# Mutating a minibinder against a bacterial tail assembly chaperone

The target was a bacterial tail assembly chaperone, or possibly one domain of it.

Target sequence: MKKFKIDLTEYNVTVSVNKRNEETNQIDLVTEEIPYPIKINLYQWLRMPGMFKGGVEICDACDLAKTIRDADDDITLDETELKLLTTAMDTLIAQKNDPARGVQALGGEVHEECIRRVFKAEEVR

The binder was a minibinder of 84 residues.

Starting sequence: SLKKVLRLSAELSEKHPNFSFRYLPEKRAIYVEINGNPLVVWPADDDPDSDEVIITQFYADGANLSRLVKVEDVKDFFEALLEN

Predicted starting complex, target first:
């Protein structure tokens, strides 16, 4: 059975934040560098309400989510586990952000490294 | 738990016109908006008494990021955003 290693080490990303400029009392758009919480993101996405519709898939996805959250610097997945993860992420890639309805999307630059680590994961012998 | 965050959100909404919130029953989550910055607060696990939540911030550039936050720290988290 093929196995795949996913790097879970934390890395920084750049985001744009609205901040009040105390000198001008206007709202400026400021860039910030913050940690990308890869384990928490993957954990959350596997457990999202409605992500999986079959009972076995829901249980397996929740079990995988806990394993990812408890992992250290990496995790080794089999093909079935990787498929659960890529299925969840493909669902989010197809969506558009709608925070007022609790809809999260993976479009945009900030998620690119996470997507690469999962979808381009290297097979281990 | 979400109940504690809902009570906190109600209190902050009464004191601050730039804080609004709404419960999302189908998602079991709380939509929060502070100074035009959207957030969604999710349960961290199935235990309703859990002392953690997940907060997804939505940024001006269309990015979003989730983080694990202890319930006891949520007030400080929200107030930091209110001060900006």
């Amino acid at each position: 059975m093929k196995k795949f290693k996913i790097d879970l080490t934390e890395y920084n990303v750049t985001v744009s934040v609205n901040k009040r400029n105390e000198e001008t009392n206007q709202i400026d758009l400021v860039t910030e560098e913050i940690p990308y919480p890869i384990k928490i993101n993957l954990y959350q996405w596997l457990r999202m309400p409605g992500m999986f519709k079959g009972g076995v898939e829901i249980c397996d996805a929740c079990d995988l989510a806990k394993t990812i959250r408890d992992a250290d610097d990496d995790i080794t997945l089999d093909e079935t586990e990787l498929k659960l993860l890529t299925t969840a992420m493909d669902t989010l890639i197809a969506q558009k952000n709608d925070p007022a309805r609790g809809v999260q999307a993976l479009g945009g630059e900030v998620h690119e490294e996470c997507i690469r680590r999962v979808f381009k994961a290297e097979e281990v012998r | 738990s979400l109940k504690k965050v809902l009570r906190l959100s109600a209190e902050l909404s009464e004191k601050h016109p730039n804080f609004s919130f709404r419960y999302l029953p189908e998602k079991r989550a709380i939509y929060v908006e502070i100074n035009g910055n959207p957030l969604v607060v999710w349960p961290a696990d199935d235990d309703p008494d859990s002392d953690e939540v997940i907060i997804t911030q939505f940024y001006a550039d269309g990015a979003n990021l989730s983080r694990l936050v202890k319930v006891e720290d949520v007030k400080d988290f929200f107030e930091a955003l209110l001060e900006n």

The site on the target included a strand around Ser16, a helical face bearing Ile40, Gln44 and Arg47, and a loop running from Asn97 through Pro99 to Ala105. All structures and binding effects described here were computed, and none was measured. Each round mutated the baseline, the best binder up to that point, and was compared with it.

## Contacts with the target's loop and helical face

In round 1, Glu26→Gln/Tyr31→Asn left the ranking about the same. Binder residue 26 only grazed the target's Pro49 in either form. Tyr31 had packed against target Pro99 and Ala100, whereas Asn31 kept the Ala100 contact and hydrogen-bonded to the Pro99 backbone, possibly an even trade.

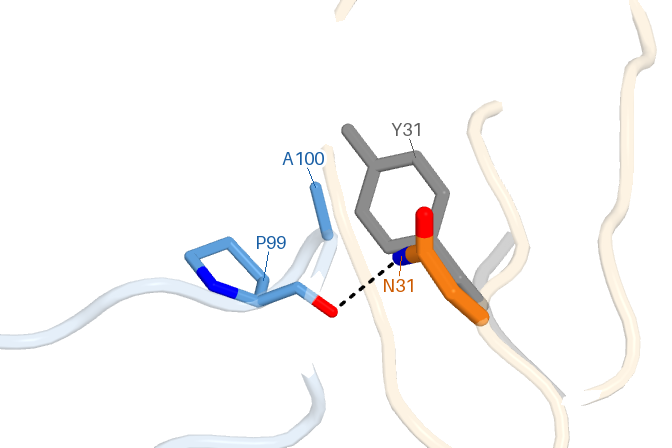
Tyr31→Asn beside target Pro99 and Ala100, with the old side chain gray, the new one orange and target residues blue. The close-ups each come from a single predicted structure, whose polar contacts are dashed; only those that persist from model to model count as bonds in the text.

Leu68→Tyr ranked lower in round 2. Both side chains packed on target Ile40, but the binder lost Glu52's salt bridge to target Arg69 and hydrogen bonds to target Arg47 and Ser16. The bulkier ring may have shifted how the binder sat.

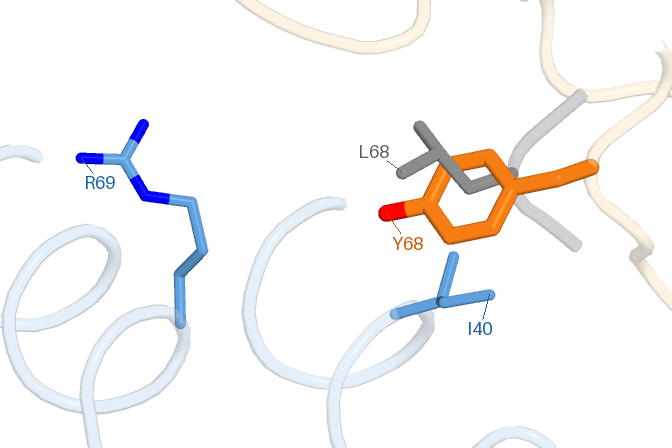
Leu68→Tyr with target Ile40 and Arg69.

Round 3, Leu24→Trp/Ser66→Asn, was predicted to improve binding and became the baseline. Leu24 had only brushed the target loop, while Trp24 lay against its Ala100, Arg101 and Gly102. Ser66 had hydrogen-bonded to target Gln44; Asn66 packed on Ile40, Asn41 and Gln44 and hydrogen-bonded to Asn41 and Gln104. An amide can both donate and accept hydrogen bonds, which suits such neighbors, though neither mutation was tested alone.

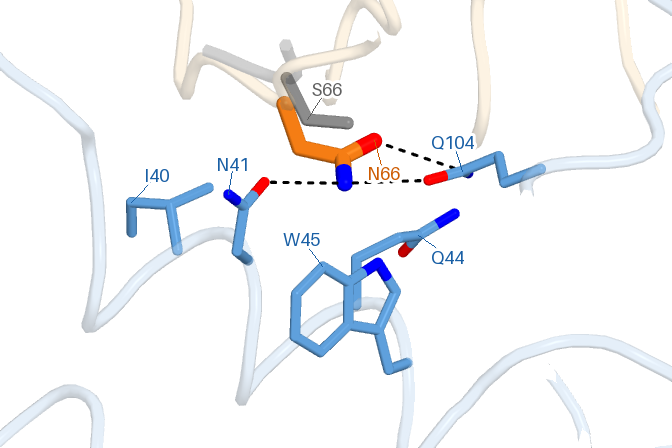
Ser66→Asn among target Ile40, Asn41, Gln44 and Gln104.

Tyr31→Trp made no appreciable difference to the ranking in round 4. The larger ring barely reached target Pro99, where tyrosine had packed, so that contact appeared dispensable.

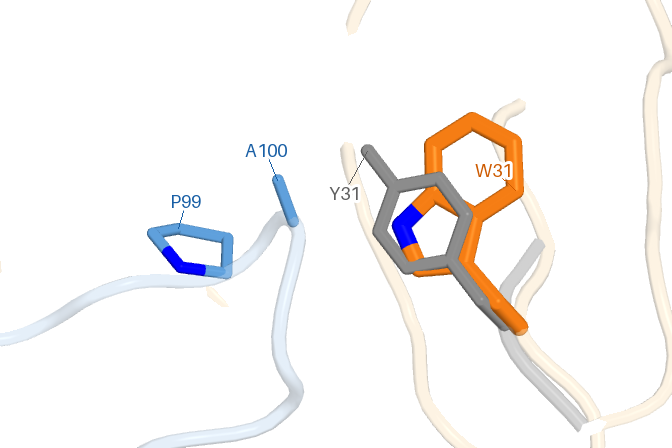
Tyr31→Trp near target Pro99 and Ala100.

With Glu52→Arg/Phe58→Leu in round 5, the modelled interaction was essentially unchanged. Reversing the charge at binder position 52 removed the salt bridge to target Arg69. Leu58 kept phenylalanine's contact with target Pro99 but gave up Asn97, Val103 and Gln104. A new backbone hydrogen bond from binder Pro43 to target Arg47 may have partly compensated.

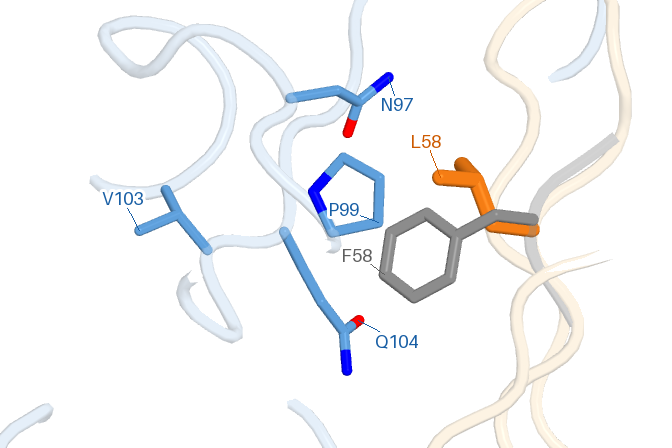
Phe58→Leu with target Asn97, Pro99, Val103 and Gln104.

Round 6 brought Asn66→Pro/Leu68→Gln, which ranked far lower. Pro66 packed on target Pro37, Ile40 and Asn41, but lacked both a side-chain amide and a backbone NH, and the hydrogen bonds to Asn41 and Gln104 vanished. Polar Gln68 scarcely met target Ile40, where leucine had packed. Either loss could have contributed.

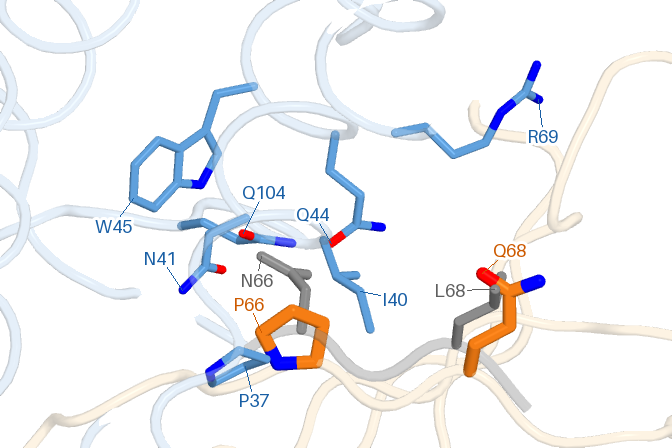
Asn66→Pro/Leu68→Gln facing target Ile40, Asn41, Arg69 and Gln104.

The calculation was indifferent to Phe58→Met in round 7. Methionine packed on target Pro99 and Gly102 in place of the ring's broader footprint. As with leucine, a nonpolar side chain against Pro99 seemed sufficient.

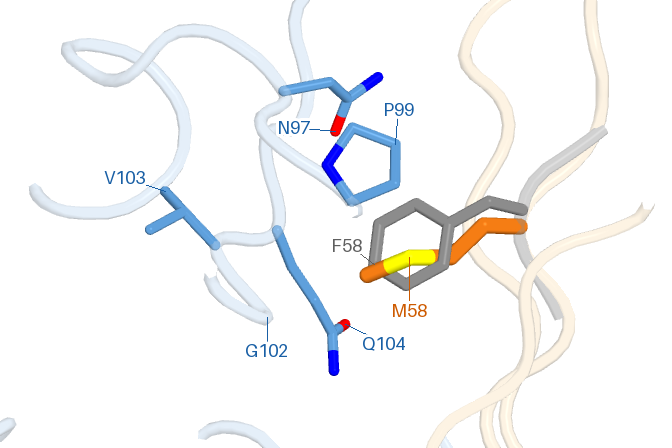
Phe58→Met beside target Pro99, Gly102 and Gln104.

In round 8, Trp42→Phe/Asn84→Gln was predicted to impair binding. The smaller ring at binder position 42 kept target Gln44 but lost Pro49. At the binder's C-terminus, Gln84 still packed on target Lys19 but lacked Asn84's backbone hydrogen bond with Arg20. The two effects could not be separated.

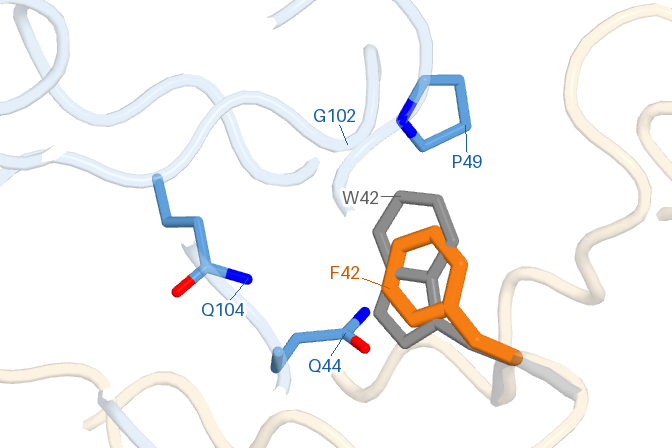
Trp42→Phe near target Gln44 and Pro49.

Asn66→Pro/Leu68→Val was strongly disfavored by the calculation in round 9. Val68 kept nonpolar contact with target Ile40, though not with Arg69, and Pro66 again made no hydrogen bonds to target Asn41 or Gln104. Proline, which also fits poorly within strands, was common to both large drops and so was the likelier cause.

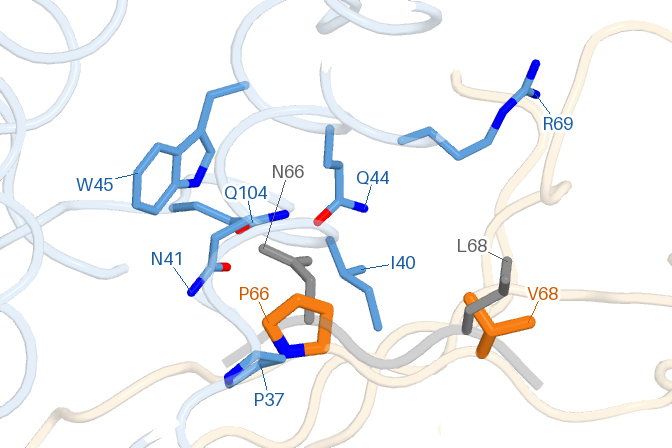
Asn66→Pro/Leu68→Val facing target Ile40, Asn41, Arg69 and Gln104.

Round 10, Trp42→Leu/Leu68→Ile, ranked level with the baseline. Ile68 preserved leucine's packing on target Ile40 and Arg69, as might be expected from its similar size. Leu42 lost target Pro49 and hardly touched Gln44, so reduced packing there seemed an incomplete explanation for round 8.

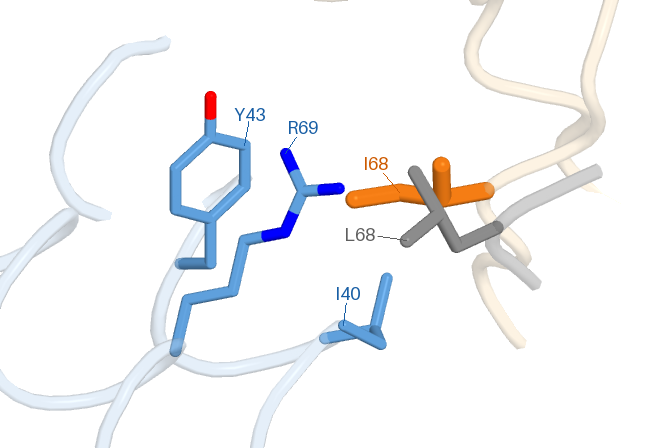
Leu68→Ile with target Ile40, Tyr43 and Arg69.

## Around the target's Asn97–His111 segment

With Asn64→Ala in round 11, the modelled interaction got much stronger, and this design became the baseline. Asn64 had hydrogen-bonded to target Asn97, Ala105 and His111 and packed on Gln104, whereas alanine touched them only lightly. The contacts did not explain the gain. Perhaps the amide had been crowded, or its hydrogen bonds had not repaid the cost of shedding water.

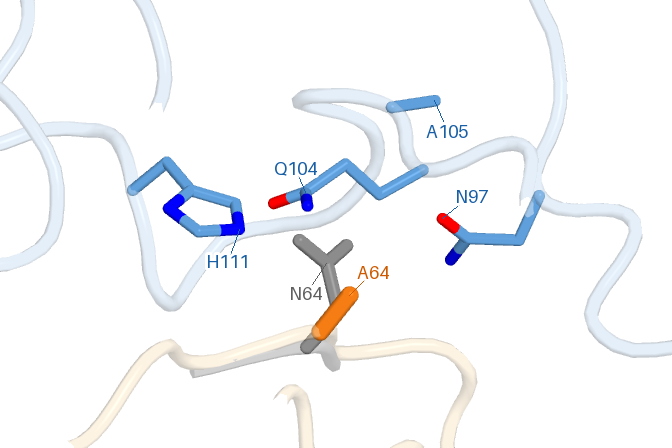
Asn64→Ala among target Asn97, Gln104, Ala105 and His111.

Trp24→Leu/Ala80→Glu ranked higher in round 12 and was carried forward. The restored leucine packed only on target Arg101, giving up Ala100 and Gly102, while binder Tyr31, Val40 and Trp42 regained contacts with target Ala100, Pro99 and Met48, respectively. Removing the bulky ring may have let them settle. Binder helix position 80 had no steady target contact either way, but an indirect contribution remained possible.

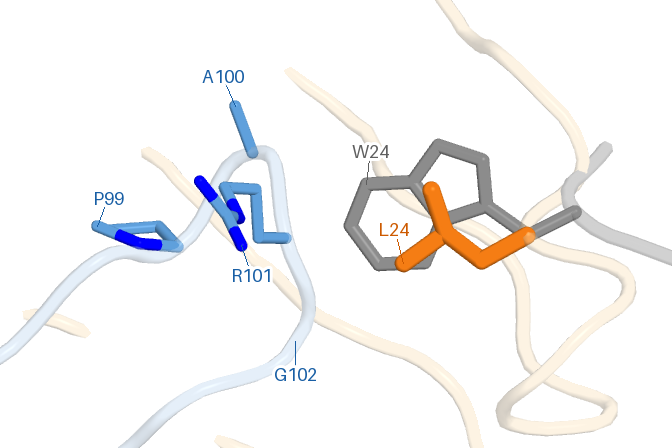
Trp24→Leu beside target Ala100, Arg101 and Gly102.

## The binder's outer surface and interface rim

Ser20→Arg/Lys75→Arg had no evident effect on the ranking in round 13. Neither binder position engaged the target steadily before or after, so the arginines apparently found no partners.

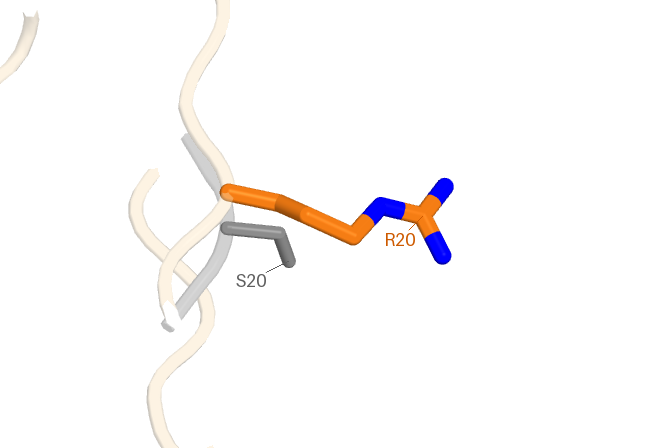
Ser20→Arg, with no target residue close enough to be drawn.

In round 14, Glu14→Arg/Tyr31→Phe was neither favored nor disfavored. Binder helix position 14 stayed out of steady contact, and Phe31 packed on target Pro99 and Ala100 just as tyrosine had.

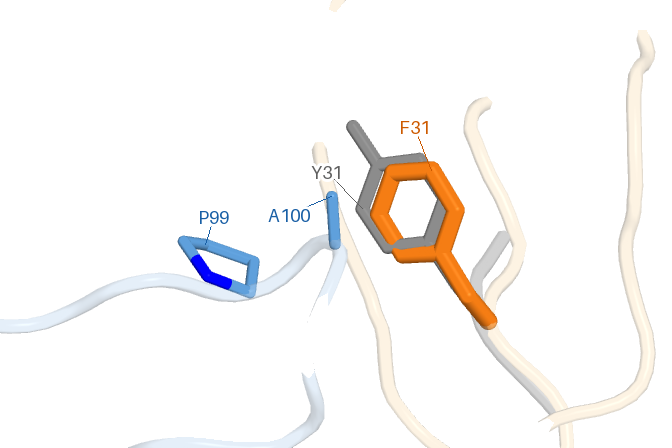
Tyr31→Phe against target Pro99 and Ala100.

Predicted binding held steady with Ser20→Arg/Asn37→Gln in round 15. Arg20 again found no partner on the target. The longer Gln37 lost asparagine's hydrogen bond to the backbone of target Asn18, and binder Asn84 lost its bond with target Arg20. Neither bond appeared essential.

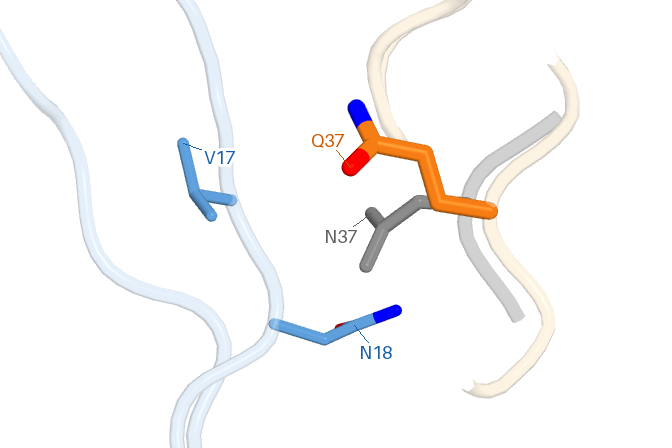
Asn37→Gln near target Val17 and Asn18.

## The binder's strands and flanking positions

Round 16, Ile54→Tyr/Gly62→Ala, was predicted to impair binding severely. Tyr54 packed on target Ile40, Tyr43 and Gln44 as isoleucine had, and Ala62 kept glycine's backbone hydrogen bond to target Asn97. However, binder Leu24, Trp42 and Asn66 lost packing on target Arg101, Met48 and Ile40, respectively. The ring may have wedged the surfaces apart, or alanine may have strained a backbone shape suited to glycine.

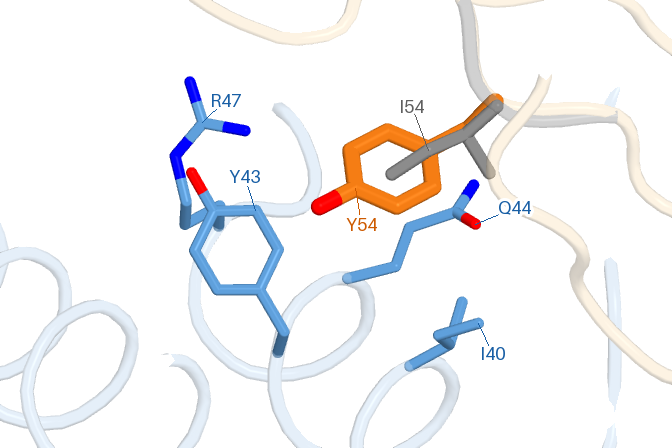
Ile54→Tyr against target Ile40, Tyr43 and Gln44.

Tyr31→Phe, alone in round 17, ranked alongside the baseline. Packing on target Pro99 and Ala100 persisted, suggesting that the hydroxyl added little.

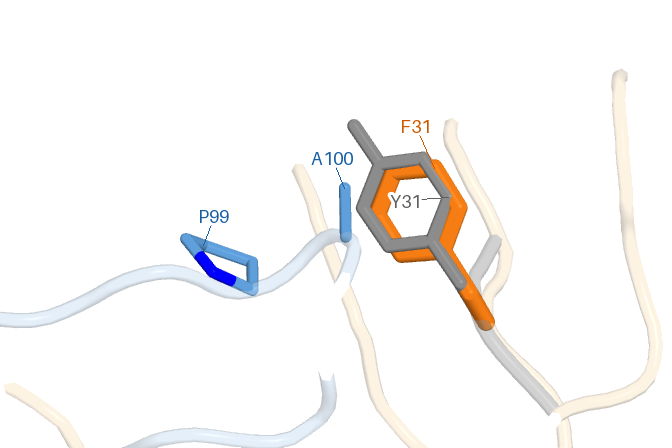
Tyr31→Phe with target Pro99 and Ala100.

His16→Tyr/Tyr31→Phe left the modelled interaction much as it was in round 18. Binder loop position 16 made no steady target contact with either ring, and Phe31 again rested on target Pro99 and Ala100.

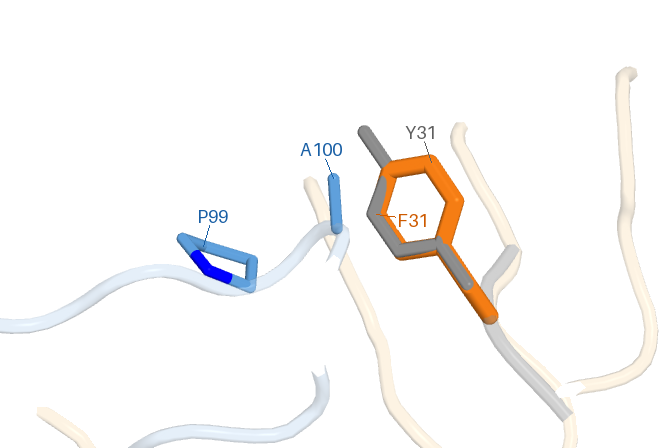
Tyr31→Phe beside target Pro99 and Ala100.

In round 19, Arg22→Lys/Glu83→Ala did not noticeably move the ranking. Lys22 kept the positive charge but lost arginine's hydrogen bond to the backbone of target Ala100, and Ala83 gave up a faint contact with target Glu22. Both interactions seemed expendable.

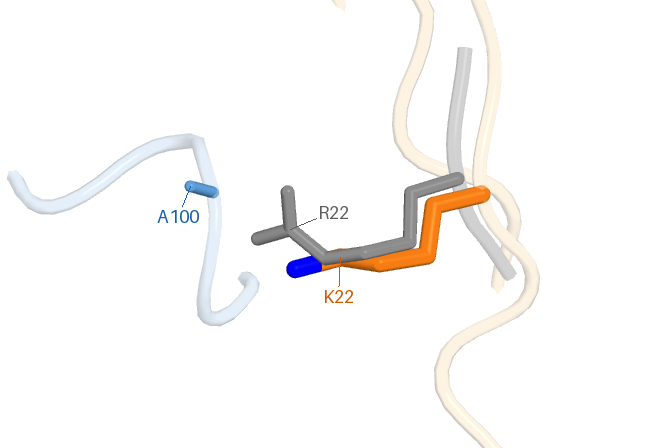
Arg22→Lys near target Ala100.

## The complex as a whole

The best design was the baseline from round 12, which differed from the start by Asn64→Ala/Ser66→Asn/Ala80→Glu. It ranked far higher than the starting binder, and its interface was predicted with confidence.

Final sequence: SLKKVLRLSAELSEKHPNFSFRYLPEKRAIYVEINGNPLVVWPADDDPDSDEVIITQFYADGAALNRLVKVEDVKDFFEELLEN

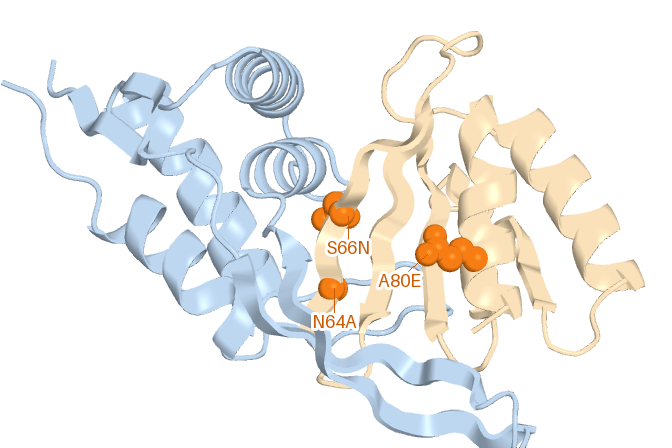
The final complex, with the target pale blue, the binder pale orange and side chains that differ from the start as orange spheres.

## What the target wanted from a binder

The predictions favored a small side chain at binder position 64, beside target Asn97, Gln104 and His111, where alanine gave the clearest single gain. At binder position 66 they favored asparagine, hydrogen-bonding to target Asn41 and Gln104, although it was never tested alone. Target Ile40 was best met by medium-sized aliphatic residues: isoleucine at binder position 54 and leucine or isoleucine at 68.

Around target Pro99 the calculation was permissive, accepting Phe, Leu or Met at binder position 58 and Tyr, Phe, Trp or Asn at 31. Leu24 and Glu80 were favored as a pair, and binder Trp42 and residues 59–61 extended the modelled interface to target Met48 and the Ser16 strand.

The changes to avoid were tyrosine at binder position 68, proline at 66 (tested only alongside mutations at 68), and the pairs Ile54→Tyr/Gly62→Ala and Trp42→Phe/Asn84→Gln. Overall, the predictions seemed to reward side chains that fitted the available space more than extra bulk or a longer tally of hydrogen bonds.